# Reading a nanobody interface through its substitutions

The starting design was a nanobody (VHH) set against an HTH cro/C1-type domain-containing protein from an Alphaproteobacteria bacterium. All structures and effects described here came from a structure prediction model rather than measurement, and real binding may differ.

Target sequence: MTDEDLAAQVASNSDAALLPVEIDVKAIRATSNLSQVKFARMFGIKPATLRNWEQGRTTPEGPARALLTIIKNDPEAAFKALQITTRS

Starting nanobody: QVQLQESGGGLVQAGGSLRLSCAASGRTSDILDMGWFRQAPGKEREFVAAIILDVGITNYADSVKGRFTISRDNAKNTVYLQMNSLKPEDTAVYYCAARVTFTGPGEYDYWGQGTQVTVSS

Predicted starting complex, target first:
């Protein structure tokens, strides 16, 4: 079973965050137009970790997969959520 | 280190317009986003608008949507707040803020000294 096959199976399952899913981290970052360093700082990811994900050396873990999915599905909402405050 | 300098505040009649500017200097290449906050006497400082510099995505407080527009000139490291259809309720000190590292929603690392906007009825 390939990662692509697994991702398709996971997409149909309510527990999707618990299974490996194919995530094209570089493509997700590319839609944001942010450098690796700025993307990492914006979302609280270590730059080296982001680089390793994009190179395929490691895979995003559960919470990181959920974050990346949110960014992929609605990047504008993800960015706005980080800006929103009534006071700091 | 980043320094922020606001300008463009002043006195204006209700219904009028003002344009605020905020020029950033120092390590400006590290800035992720910039925004405007305001504080009226006796009130808490409140969010007005923000823009992510590299991508231009904007966000506005509900009270200013449709009347205020934030924009940027990345070559000058400057953001602008065009304020139209001003109301006396917009009277406040307006602060520019900049973020270089996400530490929490709405938490900004650097702040300007503020510029007074007064809207007379």
């Amino acid at each position: 079973m390939t990662d692509e096959d697994l991702a398709a199976q996971v997409a149909s399952n309510s527990d999707a965050a618990l299974l490996p899913v194919e995530i094209d981290v570089k493509a997700i970052r590319a839609t944001s137009n942010l450098s690796q360093v700025k993307f990492a700082r914006m979302f609280g990811i270590k730059p080296a970790t982001l680089r390793n994900w994009e190179q395929g050396r490691t895979t995003p873990e559960g919470p990181a997969r959920a974050l990346l999915t949110i960014i992929k599905n609605d990047p504008e909402a993800a960015f706005k959520a980080l800006q929103i405050t009534t006071r700091s | 280190q980043v320094q922020l300098q606001e300008s463009g505040g002043g006195l204006v009649q209700a219904g009028g317009s003002l344009r605020l500017s905020c020029a950033a200097s120092g390590r400006t290449s590290d800035i992720l986003d910039m925004g405007w906050f305001r504080q009226a006497p006796g009130k808490e400082r409140e969010f007005v608008a923000a823009i992510i510099l590299d991508v231009g995505i904007t966000n506005y407080a509900d009270s200013v949507k449709g009347r205020f527009t934030i924009s940027r000139d990345n070559a000058k490291n400057t953001v602008y707040l065009q304020m139209n259809s001003l109301k006396p309720e917009d009277t406040a000190v307006y602060y520019c803020a900049a973020r270089v590292t996400f530490t929490g929603p709405g938490e900004y690392d650097y702040w300007g000294q503020g510029t007074q906007v007064t809207v007379s009825s």

Residues are numbered sequentially along each chain, not by an antibody scheme. The binder's CDR1 lay along the target helix bearing Lys38, Arg41 and Met42. CDR2 stretched from the target's Asn33–Leu34 loop to a second helix, running from Glu76 to Gln83, while CDR3 met target Arg41, Met42 and Leu82. Each step altered the best design so far, called the current lead, and was compared with it.

## 1. Asn59Asp

Adding Asn59Asp to the binder was predicted to leave binding about the same. In CDR2, Asn59 had rested against target Lys80. The aspartate instead touched target Ile84 and formed a salt bridge with Arg87, but binder Phe102 lost target Met42. Gains and losses apparently balanced, and the starting design remained the current lead.

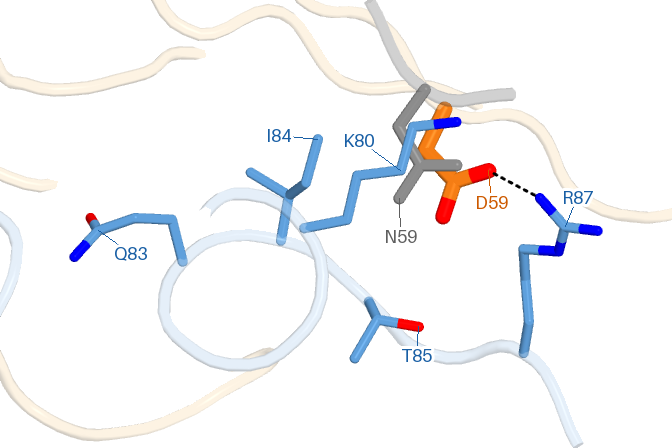
Asn59Asp near target Lys80, Ile84 and Arg87, with the old side chain in gray, the new one in orange and target residues in blue. Each close-up shows one of several predicted models, with close polar atoms joined by dashes; only those that persist from model to model count as bonds in the text.

## 2. Ile52Trp

I'd call Ile52Trp a big predicted winner for binding the target. Ile52, in CDR2, had contacted target Met42, Phe79 and Gln83. Tryptophan kept all of these, reached Leu82 and hydrogen-bonded to the Phe79 backbone. Its broad indole ring probably covered this largely nonpolar patch more fully, with the ring NH providing a polar anchor. Elsewhere, binder Asp33 gained a hydrogen bond to target Gln83, and framework Phe37 met target Ile84. This variant became the current lead.

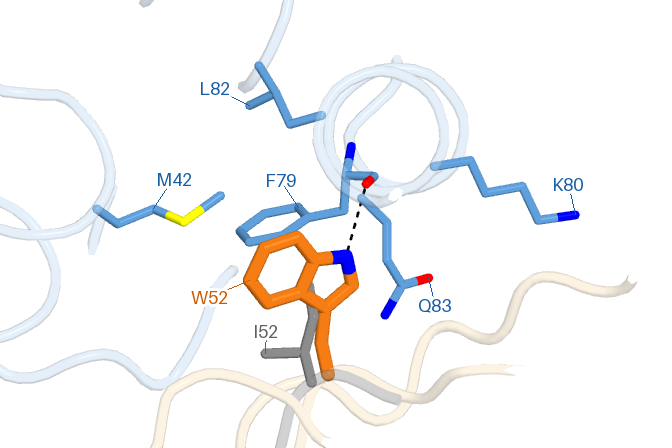
Ile52Trp among target Met42, Phe79, Lys80, Leu82 and Gln83.

## 3. Ile57Ala

Ile57Ala was likely a setback, according to the model. The CDR2 isoleucine had lain across target Glu76, Phe79 and Lys80, whereas alanine only grazed Phe79 and Gln83. A methyl group was presumably too short to cover that helix face, so Ile57 stayed.

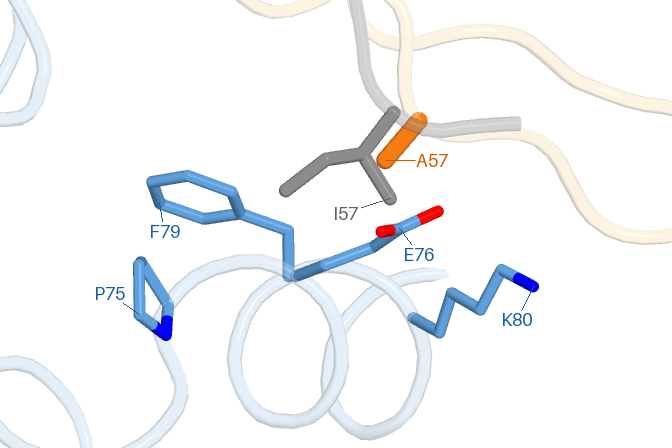
Ile57Ala beside target Pro75, Glu76, Phe79 and Lys80.

## 4. Tyr108Asn

Adding Tyr108Asn was expected to weaken binding. Tyr108, in CDR3, had only brushed target Gln83, and asparagine made no lasting contact. Yet the pose shifted, and binder Ile31, Asp33 and Asn59 lost hydrogen bonds to target Lys38, Gln83 and Lys80, respectively. The tyrosine may have supported the loop's shape, and it was retained.

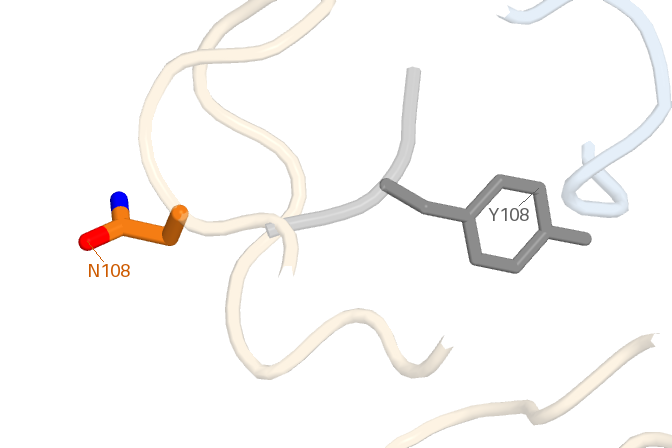
Tyr108Asn, with the old binder laid onto the new pose and no target residue close enough to draw.

## 5. Ile57Lys/Gly106Leu

I'd call Ile57Lys/Gly106Leu a heavy predicted loser for binding. Lys57 formed a salt bridge with target Glu76 but gave up the isoleucine's contact with Lys80. In CDR3, Leu106 touched target Thr85 but lacked the backbone hydrogen bond that glycine had made with Gln83. The blame could not be divided, though a new charge pair was evidently not enough to save the combination. Both substitutions were dropped.

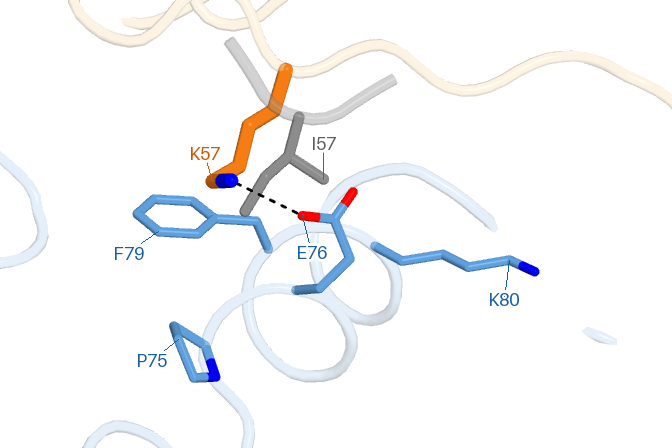
Ile57Lys beside target Pro75, Glu76, Phe79 and Lys80.

## 6. Gly106Phe

In the model, Gly106Phe was likely a setback. The ring settled against target Ile84 and Thr85, but position 106 again lost its backbone bond to Gln83, as did binder Arg99. A bulky hydrophobic group here seemed to cost more in backbone pairing than it earned in packing. The current lead stood.

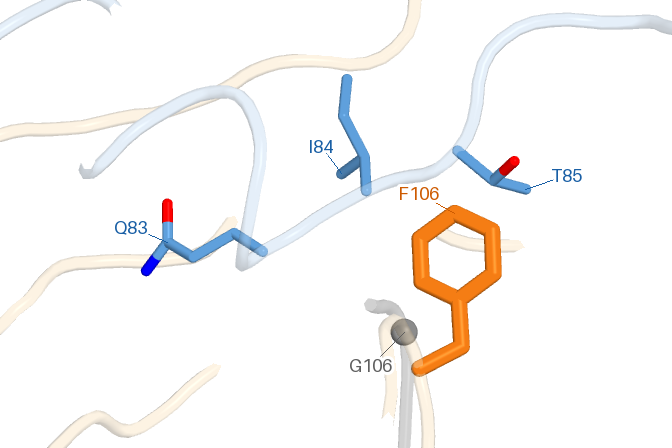
Gly106Phe near target Gln83, Ile84 and Thr85.

## 7. Pro105Leu

Adding Pro105Leu was predicted to make binding much weaker. The CDR3 proline had nestled against target Leu82, Ile84 and Thr85, with a backbone hydrogen bond to Thr85. Leucine held none of these, and framework Phe37 and Phe47 both lost target Ile84. Proline restricts the backbone, which may have kept this loop in a shape that fitted. It stayed.

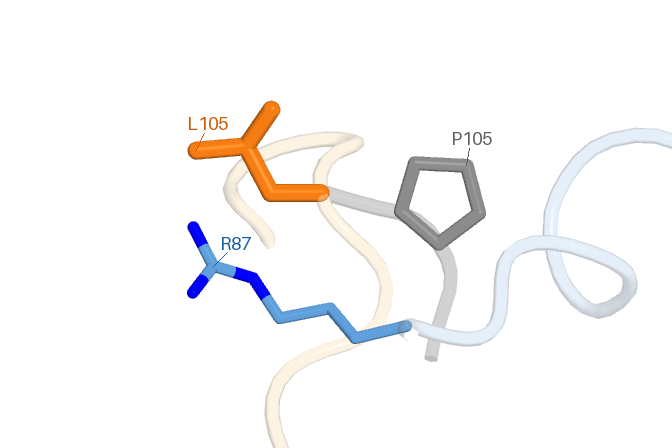
Pro105Leu near target Arg87, with the old binder laid onto the new pose.

## 8. Asn59Gln/Phe102Thr

I'd call Asn59Gln/Phe102Thr a major loser in predicted binding. Gln59 preserved the asparagine's contacts with target Lys80 and added a hydrogen bond to Gln83. In CDR3, Thr102 still touched target Met42 and bonded to its backbone, but lost the phenylalanine's contact with Leu82. Reduced nonpolar coverage was a plausible cause, although the pair left this unsettled. Neither was kept.

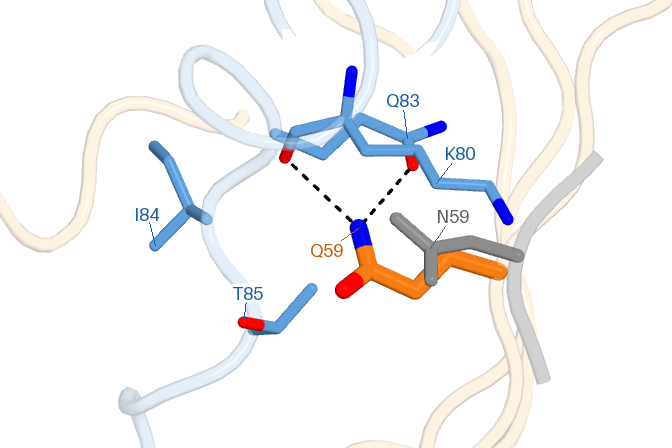
Asn59Gln near target Lys80, Gln83, Ile84 and Thr85.

## 9. Thr58Trp

Thr58Trp was likely a step backward in computed binding. At this CDR2 position, both threonine and tryptophan merely skimmed target Lys80 and Gln83. Binder Pro105 lost target Leu82, but the contacts offered little explanation otherwise. The large ring found no new surface, and Thr58 remained.

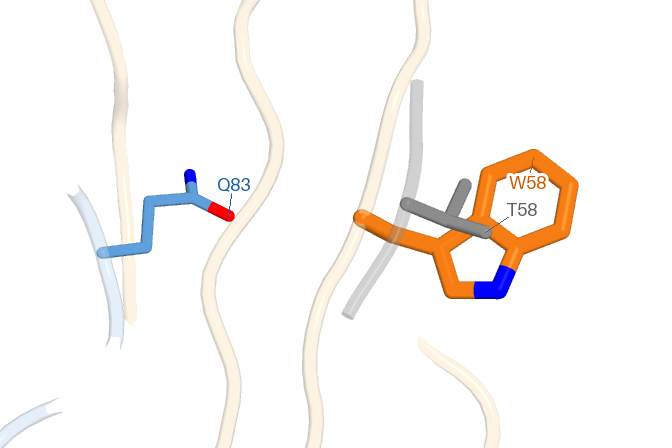
Thr58Trp near target Gln83.

## 10. Val55Arg

Adding Val55Arg was expected to weaken binding greatly. Like the CDR2 valine, arginine contacted target Ser32 and Phe79, and it added a hydrogen bond to the Thr31 backbone. Across the interface, however, binder Arg99 lost target Gln83, and Pro105 lost target Leu82 and Ile84. Accommodating a long, charged side chain may have unsettled the CDR3 side. The substitution was discarded.

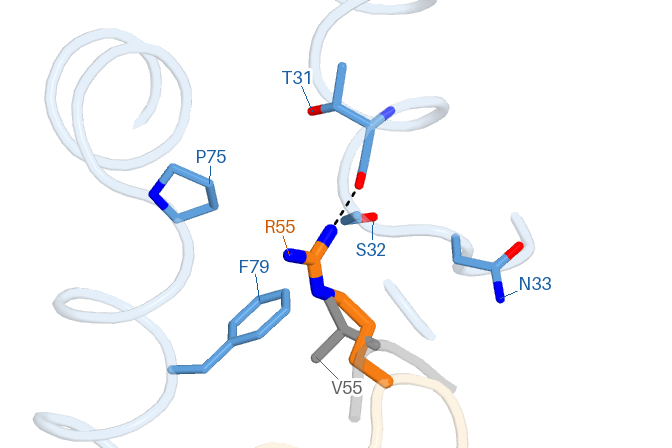
Val55Arg among target Thr31, Ser32, Asn33, Pro75 and Phe79.

## 11. Leu32Ser

I'd call Leu32Ser a predicted loser for binding the target. The CDR1 leucine had leaned on target Lys38 and Met42, while serine made no stable contact. Binder Asp30 also lost its backbone bond to target Arg41. A small polar group probably could not replace leucine against methionine and the lysine's hydrocarbon stem, so Leu32 stayed.

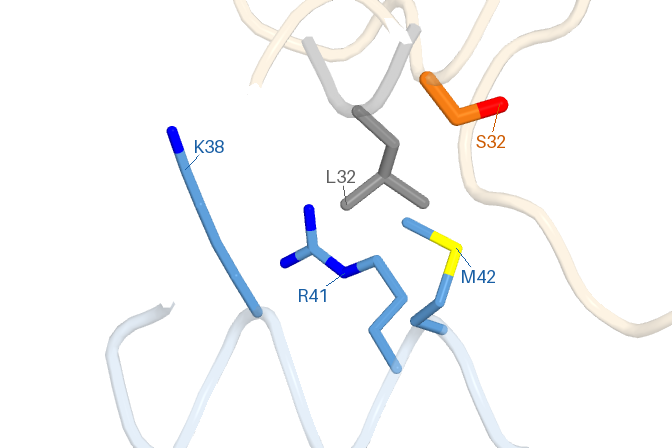
Leu32Ser beside target Lys38, Arg41 and Met42.

## 12. Asp54Glu

Asp54Glu was likely a setback for modelled binding. Asp54, in CDR2, had touched target Asn33 and Leu34, hydrogen-bonded to Asn33 through the backbone and formed a salt bridge with Lys38. Glutamate kept the bridge and Leu34 but lost Asn33. The extra methylene seemed to spoil the fit despite the unchanged charge, and the current lead held.

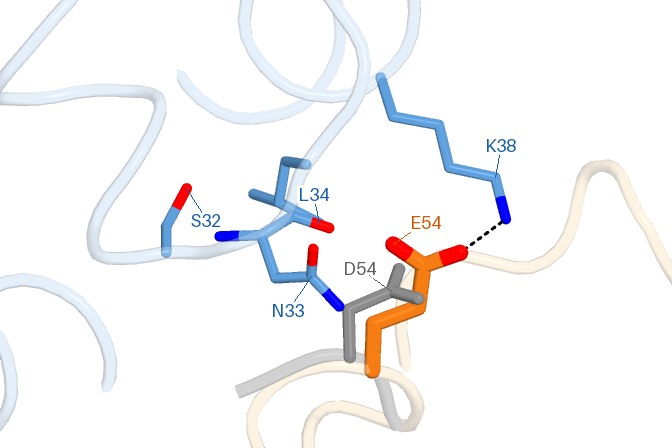
Asp54Glu beside target Ser32, Asn33, Leu34 and Lys38.

## 13. Asn59Asp in the Trp52 background

Adding Asn59Asp to the current lead was predicted to make binding much weaker. Here Asn59 hydrogen-bonded to the backbone of target Lys80. Aspartate still touched Lys80 but lost that bond, as expected of a side chain that cannot donate one, and binder Asp33 and Arg99 lost their bonds to target Gln83. The substitution had been neutral in step 1, perhaps because there was then no such bond to lose. Asn59 was retained.

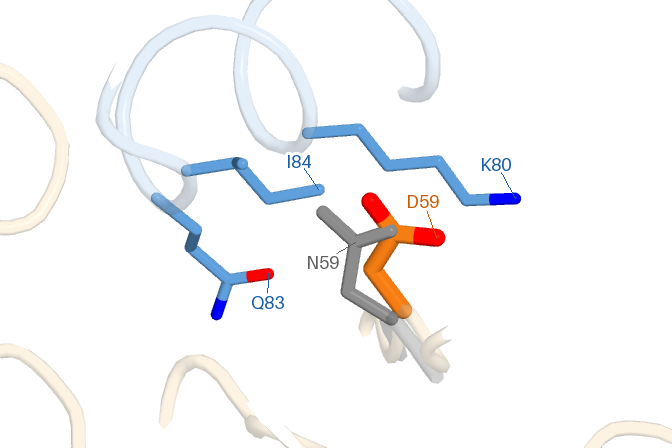
Asn59Asp near target Lys80, Gln83 and Ile84.

## 14. Arg99Lys

I'd call Arg99Lys a severe predicted loser for binding. Lysine preserved both the charge of this CDR3 arginine and its hydrogen bond to the target Gln83 backbone, so the local contacts did not explain the drop. Binder Asp33 lost target Gln83 and Leu32 lost target Met42, hinting that arginine's wider guanidinium group helped organize neighboring residues. Arg99 stayed.

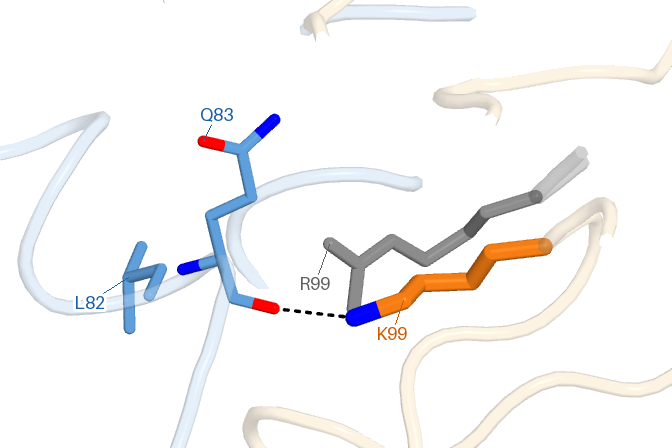
Arg99Lys near target Leu82 and Gln83.

## 15. Asn59Pro

Asn59Pro was likely a large setback, by the model's estimate. Proline contacted target Lys80 and Gln83 but could not supply asparagine's hydrogen bond to the Lys80 backbone. Its ring may also have strained the CDR2 strand. Binder Arg99 lost its bond to target Gln83, and the variant was set aside.

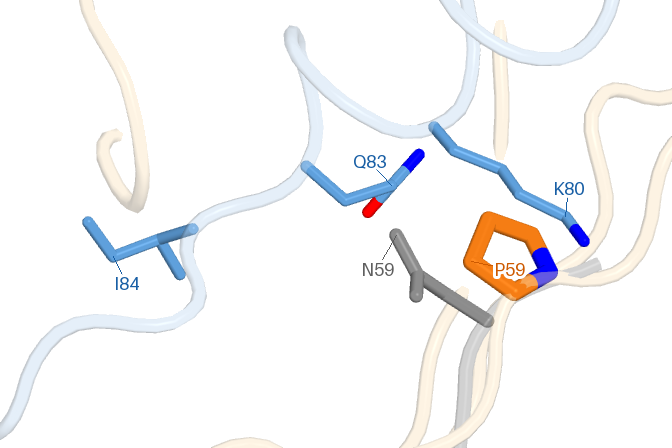
Asn59Pro near target Lys80, Gln83 and Ile84.

## 16. Asp54Asn/Arg99Ser

Adding Asp54Asn/Arg99Ser was expected to weaken binding drastically. The model could not place this binder reliably, so no new contacts could be read. The pair removed the charge that had met target Lys38 and the long side chain that had reached the Gln83 backbone. Either loss or both could have been responsible, and neither substitution was kept.

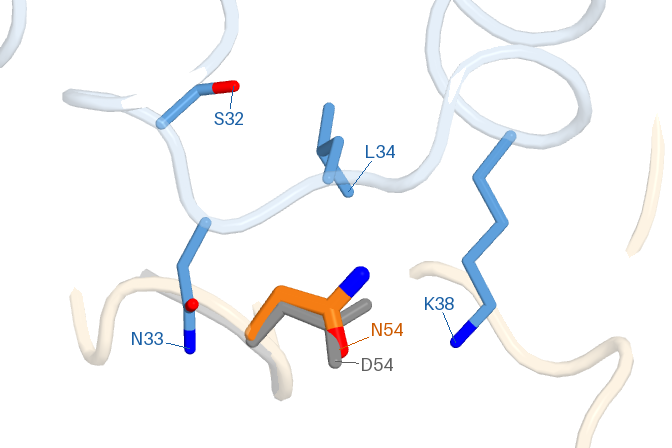
Asp54Asn beside target Ser32, Asn33, Leu34 and Lys38, with the variant laid onto the earlier design's pose.

## 17. Asp54Tyr

I'd call Asp54Tyr a loser for predicted binding. Tyrosine lay against target Leu34 and Lys38 but gave up the salt bridge and the Asn33 contacts. As with glutamate, binder Ile31 lost its backbone bond to target Lys38. Both results suggested that a short acidic residue fitted this site best, and Asp54 remained.

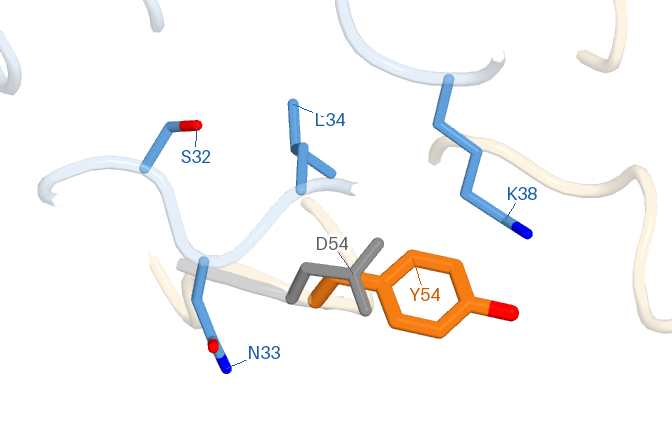
Asp54Tyr beside target Ser32, Asn33, Leu34 and Lys38.

## 18. Val55Ile/Gly106Asn

Val55Ile/Gly106Asn was likely an improvement, according to the model. Ile55 kept the valine's contacts with target Ser32 and Phe79. Asn106 preserved glycine's backbone bond to target Gln83, which leucine and phenylalanine had lacked, while touching Ile84 and hydrogen-bonding to the Thr85 backbone. The new contacts arose at position 106, but neither substitution was tested alone, so the credit belonged to the pair. Both entered the current lead.

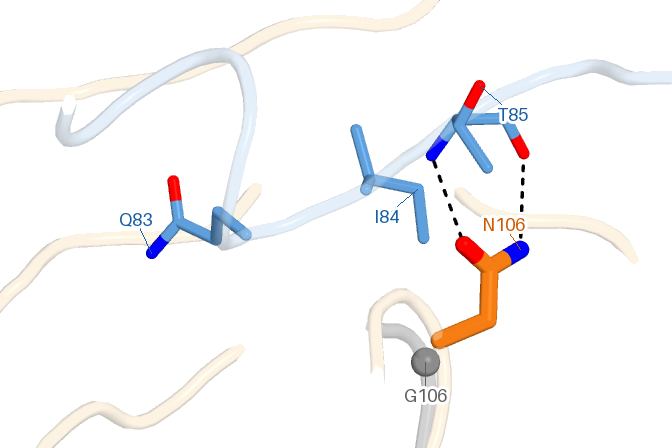
Gly106Asn near target Gln83, Ile84 and Thr85.

## 19. Phe102Tyr

Adding Phe102Tyr was predicted to tighten binding. Tyrosine retained the CDR3 phenylalanine's packing against target Met42 and Leu82 and added a hydrogen bond to the Leu82 backbone, although binder Pro105 lost its contact there. The hydroxyl probably supplied a polar anchor without sacrificing ring coverage. This substitution was carried forward.

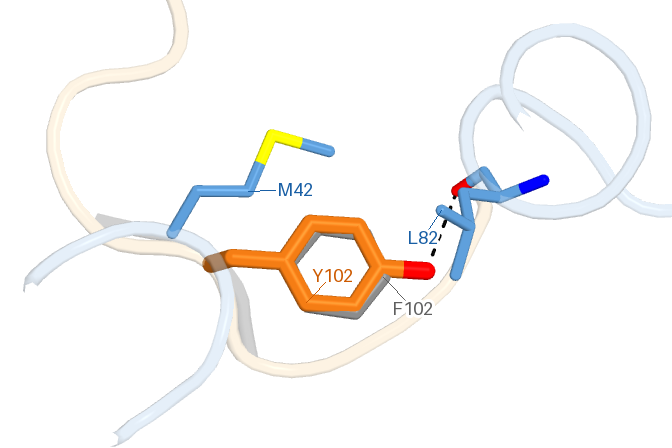
Phe102Tyr beside target Met42 and Leu82.

## The final design and what the target wanted

The best design combined Ile52Trp/Val55Ile/Phe102Tyr/Gly106Asn. It was predicted to bind far better than the start, with a confidently modelled interface.

Final nanobody: QVQLQESGGGLVQAGGSLRLSCAASGRTSDILDMGWFRQAPGKEREFVAAIWLDIGITNYADSVKGRFTISRDNAKNTVYLQMNSLKPEDTAVYYCAARVTYTGPNEYDYWGQGTQVTVSS

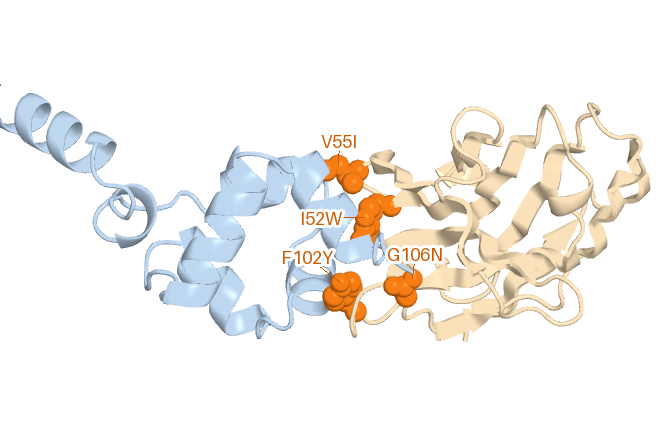
The final complex, with the target in pale blue, the binder in pale orange and side chains that differ from the start as orange spheres.

The predictions favored aromatic residues that could also donate a hydrogen bond over target Met42, Phe79 and Leu82: binder Trp52 and Tyr102. Around these, they favored aliphatic side chains, with binder Leu32 on target Lys38 and Met42, and Ile55 and Ile57 flanking target Phe79.

The polar positions called for a precise fit. The model preferred binder Asp54 at target Asn33 and Lys38, Asn59 at the Lys80 backbone, and Arg99 at the Gln83 backbone. Along target Gln83 to Thr85, it favored Pro105 followed by a residue that preserved backbone pairing, as Asn106 did. Binder Tyr108 seemed worth keeping despite its minimal contact.

The predictions argued against shrinking the nonpolar anchors, placing bulky hydrophobic groups at binder positions 58 or 106, and putting arginine at 55. Even charge-preserving swaps at 54 and 99 fared poorly. The changes the model favored added contacts while leaving the existing backbone hydrogen bonds in place.